Client: My target is a DUF4468 domain-containing protein from Bacteroidales, with this sequence: MLLGSIYAQSSKKEDKNRDVLSEFEEMKKNFSESESEWVFSKIVTAENKSKEDIYNKALEVLADIYKDSKDVIQNKDKEAGLIVGKGFIDSDIRTINWASICRNRCWHLIKIEIKEGKYRISITVNSVWNETGADLRHPFKGTEYKLSNFYPYWKDCKPKHRITSFDNLKFVYDSSMGIIRNLEEEISKKLASNDNW

My starting design is a 90-residue minibinder: MNYEELSSEEKKQVFLLRLFKQLLIIIQYMADALLEMVAKGELTEEERKEMAEEVISEFKELIEDTKDPEFKKEVKKKYKDFLEKLKKLQ

Where does it sit?

Consultant: All structures and binding outcomes here are computed predictions, not measurements. Binder helix 1 runs from the target's aromatic Y145, F150, Y153 and W154, past polar N130 and T132, to the loop bearing W98. Helix 2 also meets W98, along with target K158, K160 and H161. Every swap is in the binder, and each mutant is compared with the template, the best design so far.

Client: Is K12V, I25V, A33L and E58N a stronger binder, a weaker one, or no change?

Consultant: No real change is predicted. V12 keeps target Y153 and L33 adds target A99, while V25 only grazes target T132 and K141. N58 gives up the salt bridge to target K160, which seems dispensable in this combination.

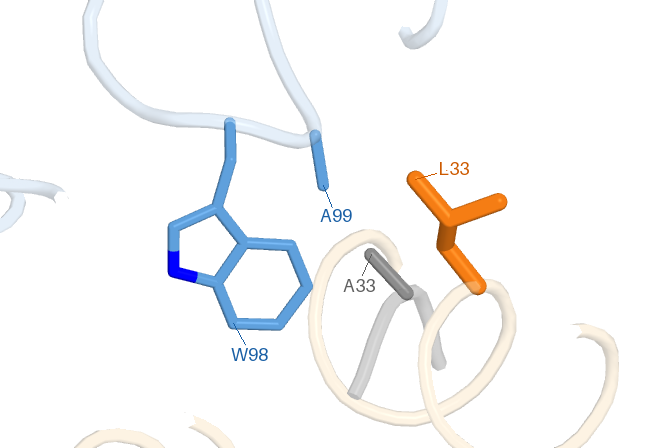
A33L beside target W98 and A99, with the old side chain gray, the new one orange and target residues blue. Only one of the repeated predictions is pictured each time, with dashes for its possible hydrogen bonds; the text counts only contacts that most of the models share.

Client: Does F15L, F20L, M30H and E58Q outperform the template?

Consultant: No, it is predicted to underperform badly. In the template, F15 sits among the target's aromatics, F20 meets its H161, M30 lies along its W98 loop and E58 pairs with its K160. The mutant cannot be placed reliably, so there are no new contacts to show which swap matters.

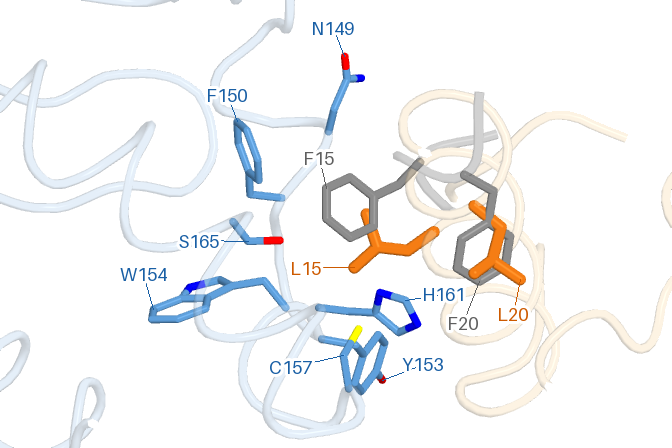
F15L and F20L with target F150, Y153, W154 and H161.

Client: Do R18S, Q22H and I26L compromise recognition?

Consultant: Yes, predicted recognition suffers. R18 lies against target Y145 and hydrogen-bonds to the E144 backbone; little serine loses the bond and hardly reaches the ring. H22 trades a hydrogen bond to target N130 for one to T132, and L26 keeps the same partners. Uncovering Y145 is one plausible cause.

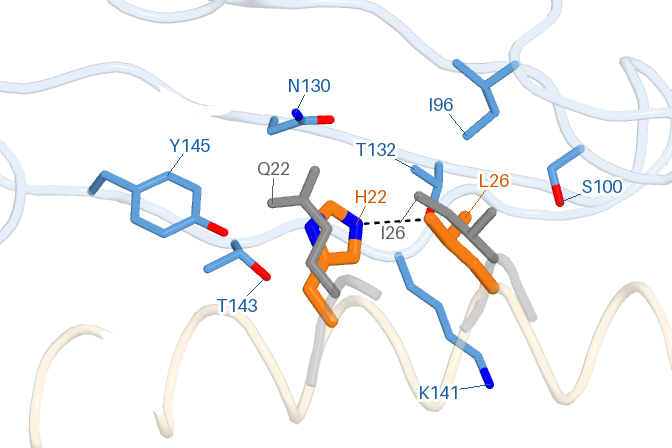
Q22H and I26L with target I96, N130 and T132.

Client: Are S8D, K11R, I25V and V38I tolerated without loss of affinity?

Consultant: Yes, predicted affinity is about unchanged. D8 still touches target Y153 but loses serine's hydrogen bonds, and R11 lets go of that ring. V25 keeps target K141 without T132, while position 38 stays out of contact. These lost contacts appear to be minor ones.

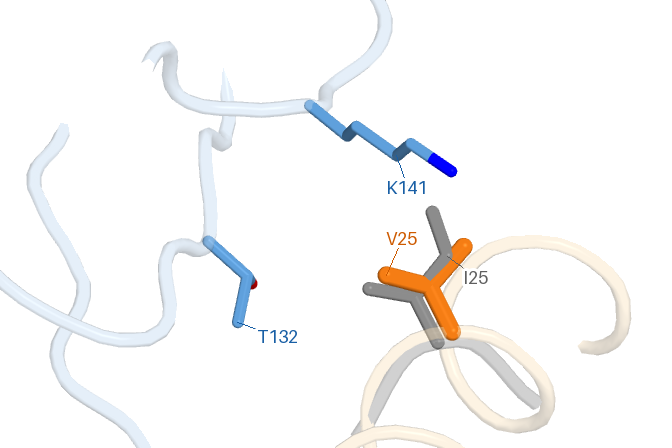
I25V beside target T132 and K141.

Client: Where does K11W, Y29I and E50A fall: stronger, weaker or unchanged?

Consultant: Essentially unchanged in the prediction. W11 rests on target Y153 as lysine does, and position 50 has no lasting partner either way. I29 covers the same target residues as tyrosine, S100 and T132 to A134, and adds A99, so this patch seems not to require a ring.

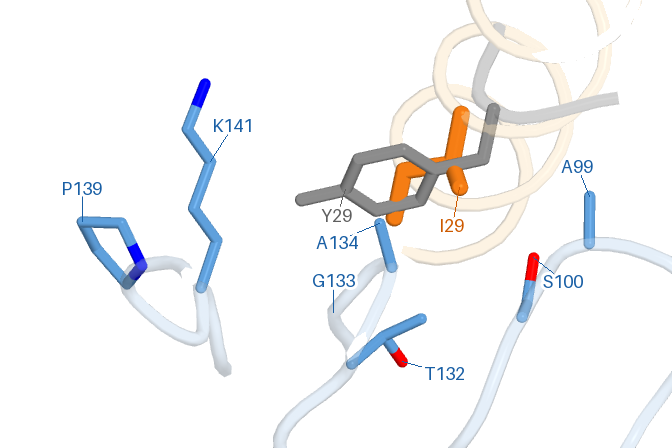
Y29I with target A99, S100, T132, G133 and A134.

Client: Is it fair to say Y3F, R18F, M37K and V55I beats the template?

Consultant: No, predicted performance is on par. F18 loses the bond to target E144 but still covers Y145, suggesting that packing matters more there. F3 settles against target N149. I55 keeps target W98, though binder K37 and L34 lose it.

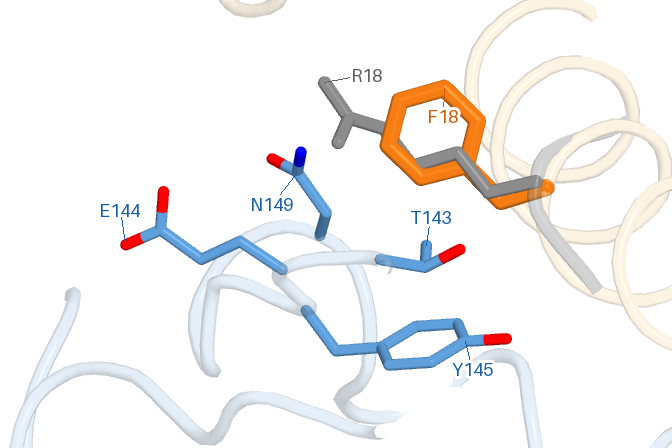
R18F near target E144, Y145 and N149.

Client: Is recognition compromised by Y3L, A33I, E50D and E54R?

Consultant: Yes, it is predicted to weaken. R54 still touches target W98 but loses glutamate's hydrogen bond, plausibly because arginine cannot accept one from the indole NH. Binder M37 also leaves W98, and binder L3 remains peripheral. I33 adds target A99, and D50 and R54 bond to target Y7 and S10, apparently without compensating.

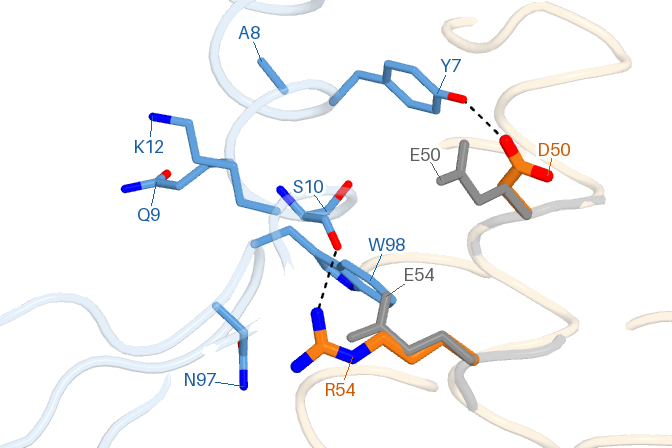
E54R and E50D with target Y7, S10 and W98.

Client: Can the binder take Q22E, Y29F and M51L without losing affinity?

Consultant: Yes, computed affinity holds about level. E22 shifts from target N130 to T143 and Y145, bonding to the T143 backbone. F29 keeps tyrosine's partners, so the hydroxyl looks optional, and L51 replaces methionine against target W98.

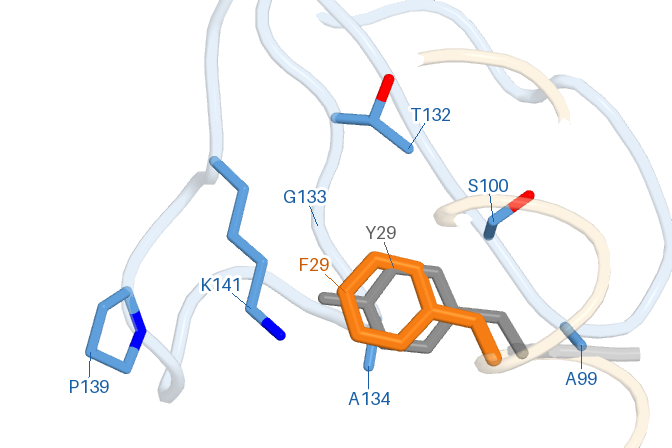
Y29F with target S100, T132, G133 and A134.

Client: How would you sort K12Y, A33W and M51W: stronger, weaker or the same?

Consultant: Weaker, by prediction. Y12 keeps target Y153, both tryptophans touch target W98, and W33 adds A99, but binder M37 loses W98. Two large rings may crowd that loop, although the contacts alone don't settle it.

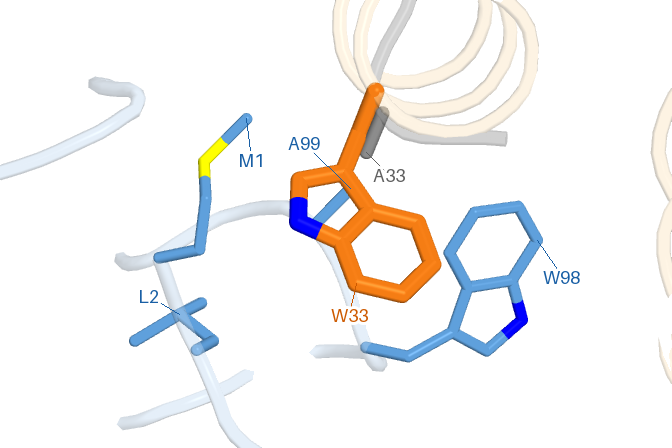
A33W beside target W98 and A99.

Client: Does F15M, E50L and E58Q do better than the template?

Consultant: No, it is expected to bind less well. M15 keeps phenylalanine's partners and adds target C157, while L50 stays out of contact. Q58 loses the salt bridge to target K160, and binder E61 loses its bridge to K158. Both bridges also vanish in the E58N mutant at no clear cost, so the contacts leave this drop unexplained.

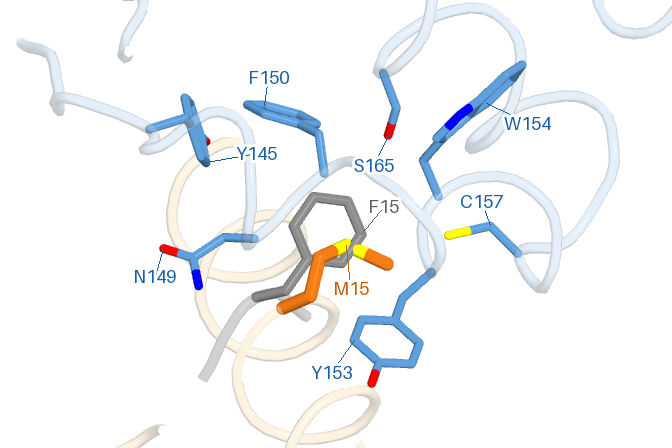
F15M with target F150, Y153, W154 and C157.

Client: Do M30L, L34I, E50R and D65L impair recognition?

Consultant: Yes, severely, in the prediction. L30 and I34 keep their contacts on the target's W98 loop, though binder V55 loses its own, and R50 has no partner. L65 can form neither aspartate's salt bridge to target K158 nor its hydrogen bond to H161, and binder E61 loses K158 too. Leaving that lysine without an acid may be costly.

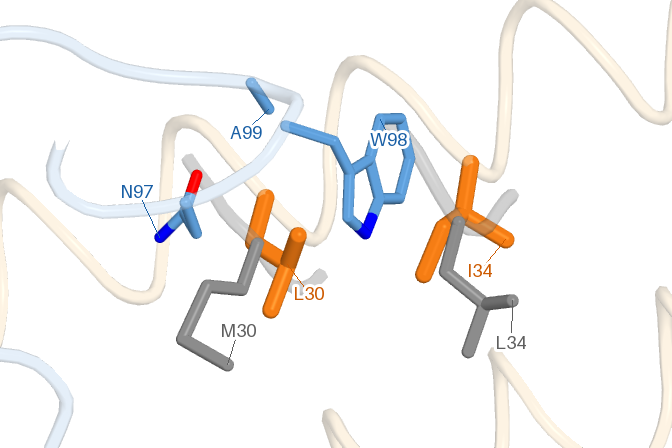
M30L and L34I beside target N97, W98 and A99.

Client: Does affinity survive I25Y, Y29L, M30Y and M51F intact?

Consultant: No, predicted affinity falls. Y25 keeps its partners, but L29 loses target T132. Y30 gives up target A99 and hydrogen-bonds to W98, while binder E54 loses its bond to that ring, V55 loses contact and F51 only brushes it. Bulky aromatics again seem to disturb the fit around W98.

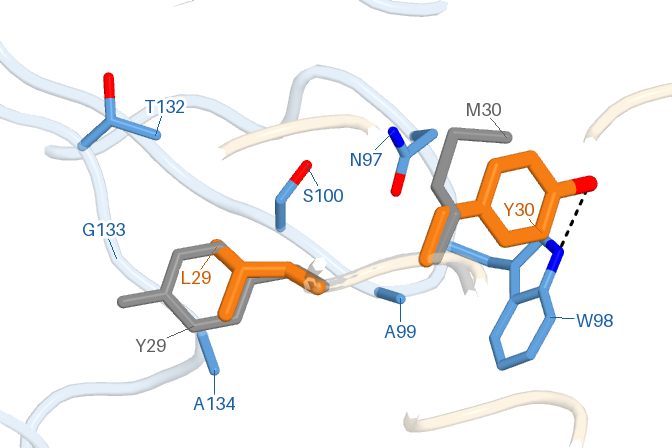
Y29L and M30Y with target W98, A99, S100 and T132.

Client: Stronger, weaker or no change for M30V, M51L and D65L?

Consultant: Much weaker, as modelled. V30 touches target I6 and W98 but no longer N97 or A99. L51 keeps W98, yet binder L34 and V55 come away and E54's bond to it breaks. L65 again cannot pair with the charge of target K158. Both D65L mutants fare very poorly, but both also replace M30, so the blame cannot be divided.

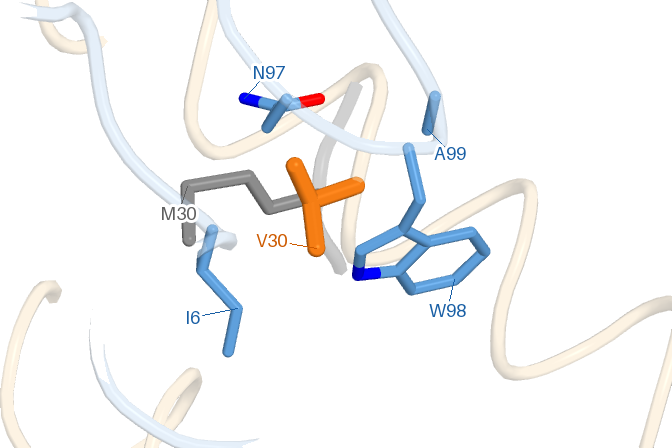
M30V with target I6, N97, W98 and A99.

Client: Does Y3W, F15L and L23E outperform the template?

Consultant: Yes, it is predicted to bind better, and it becomes the template with all three swaps. W3 lies against target S148 and N149, which tyrosine only skims. L15 exchanges target Y153 for Y145, and E23 turns a glancing contact with target H161 into a hydrogen bond. No swap can be credited alone, but F15L evidently can be accommodated, despite appearing in an earlier poor mutant.

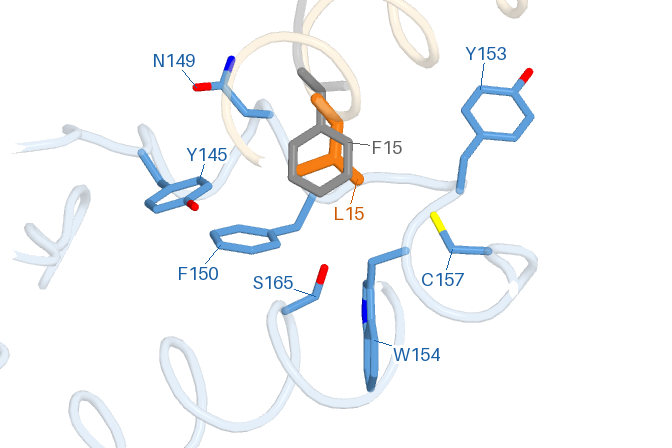
F15L with target Y145, N149, F150, Y153 and W154.

Client: On that template, do L19D, I26Q, E54W and D65R compromise recognition?

Consultant: Yes, predicted recognition drops sharply. L19 packs against target Y145, H161 and T164, whereas D19 offers just a bond to Y145 and probably buries a charge. Q26 bonds to target T132 but puts a polar group beside hydrophobic I96. W54 loses the bond to target W98, and R65 replaces the K158 salt bridge with a positive charge near target K160. Any of these could contribute.

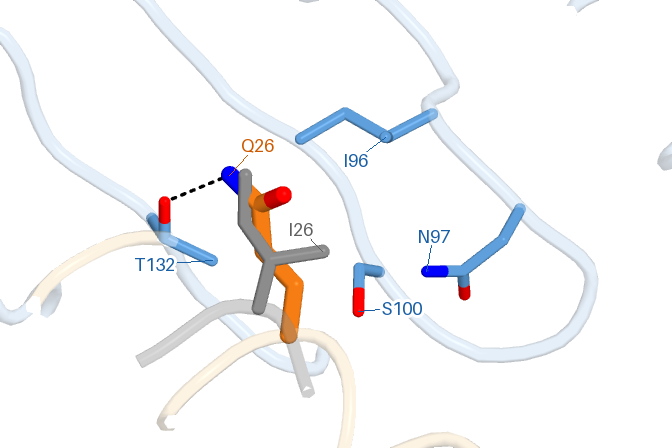
I26Q with target I96, S100 and T132.

Client: Are K11R, L16A, R18M and Q22E tolerated without loss of affinity?

Consultant: Yes, and predicted affinity even improves, so all four enter the template. Q22 hydrogen-bonds only to target Y145, while E22 bonds to N130, T143 and Y145. M18 loses arginine's bond to target N149 but packs against it and Y145. Positions 11 and 16 stay marginal. The new bond network is a plausible reason, though Q22E also appears in an earlier neutral mutant, so any benefit may depend on its neighbours.

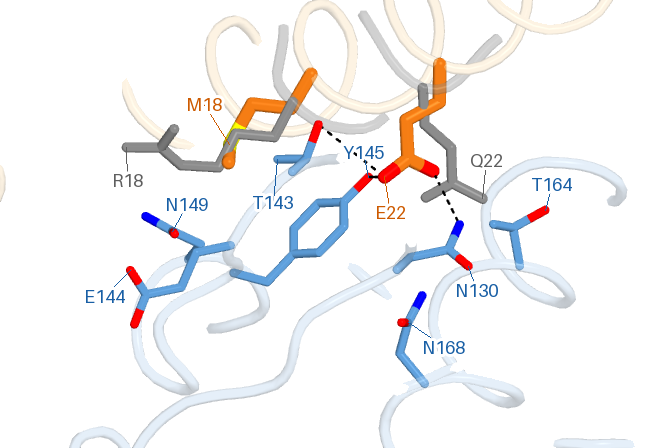
Q22E and R18M with target N130, T143, Y145 and N149.

Client: Is F20H, Q28M and M51K stronger, weaker or unchanged?

Consultant: About unchanged by prediction, so the template stays. H20 keeps target H161, and position 28 has no stable contact before or after. K51 still touches target W98, perhaps through its hydrocarbon stem, although binder L34 loses that contact.

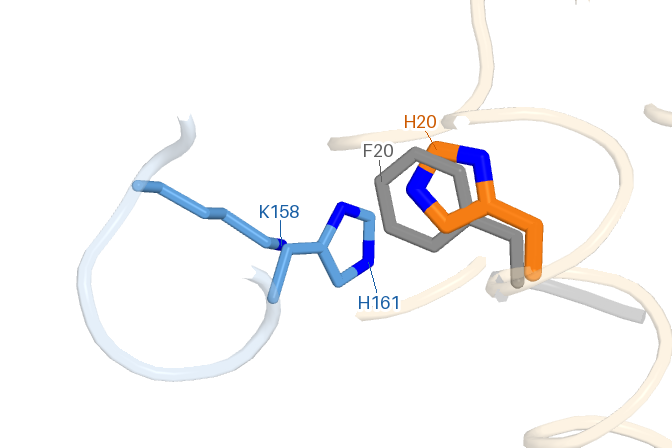
F20H near target K158 and H161.

Client: Which design comes out best overall?

Consultant: The one carrying Y3W, K11R, F15L, L16A, R18M, Q22E and L23E, which has a confidently modelled interface and is predicted to bind better than the start: MNWEELSSEERKQVLALMLFKEELIIIQYMADALLEMVAKGELTEEERKEMAEEVISEFKELIEDTKDPEFKKEVKKKYKDFLEKLKKLQ

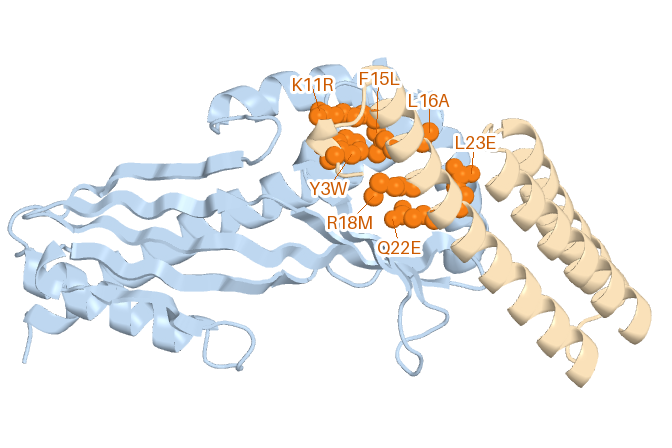
The final complex, with the target pale blue, the binder pale orange and side chains that differ from the start as orange spheres.

Client: What does this target want from a binder?

Consultant: The predictions favor hydrophobic side chains at binder positions 15, 18 and 19 against the target's Y145 and neighbouring aromatics, with W3 beside its S148 and N149. They favor acids facing the polar and basic parts: E22 at target N130, T143 and Y145, E23 at K160 and H161, and D65 at K158. Binder I25 and I26 supply nonpolar packing in the middle, and position 29 accepts tyrosine, phenylalanine or isoleucine. Around target W98, they favor a snug cradle of binder M30, A33, L34, M37, M51 and V55, with E54 accepting a hydrogen bond; positions 37 and 51 allow some variety.

They disfavor large aromatics in that cradle, replacing M30, serine at 18, a charge at 19, and removing the acids at 54 or 65. Since every mutant combines several swaps, each of these preferences remains an inference.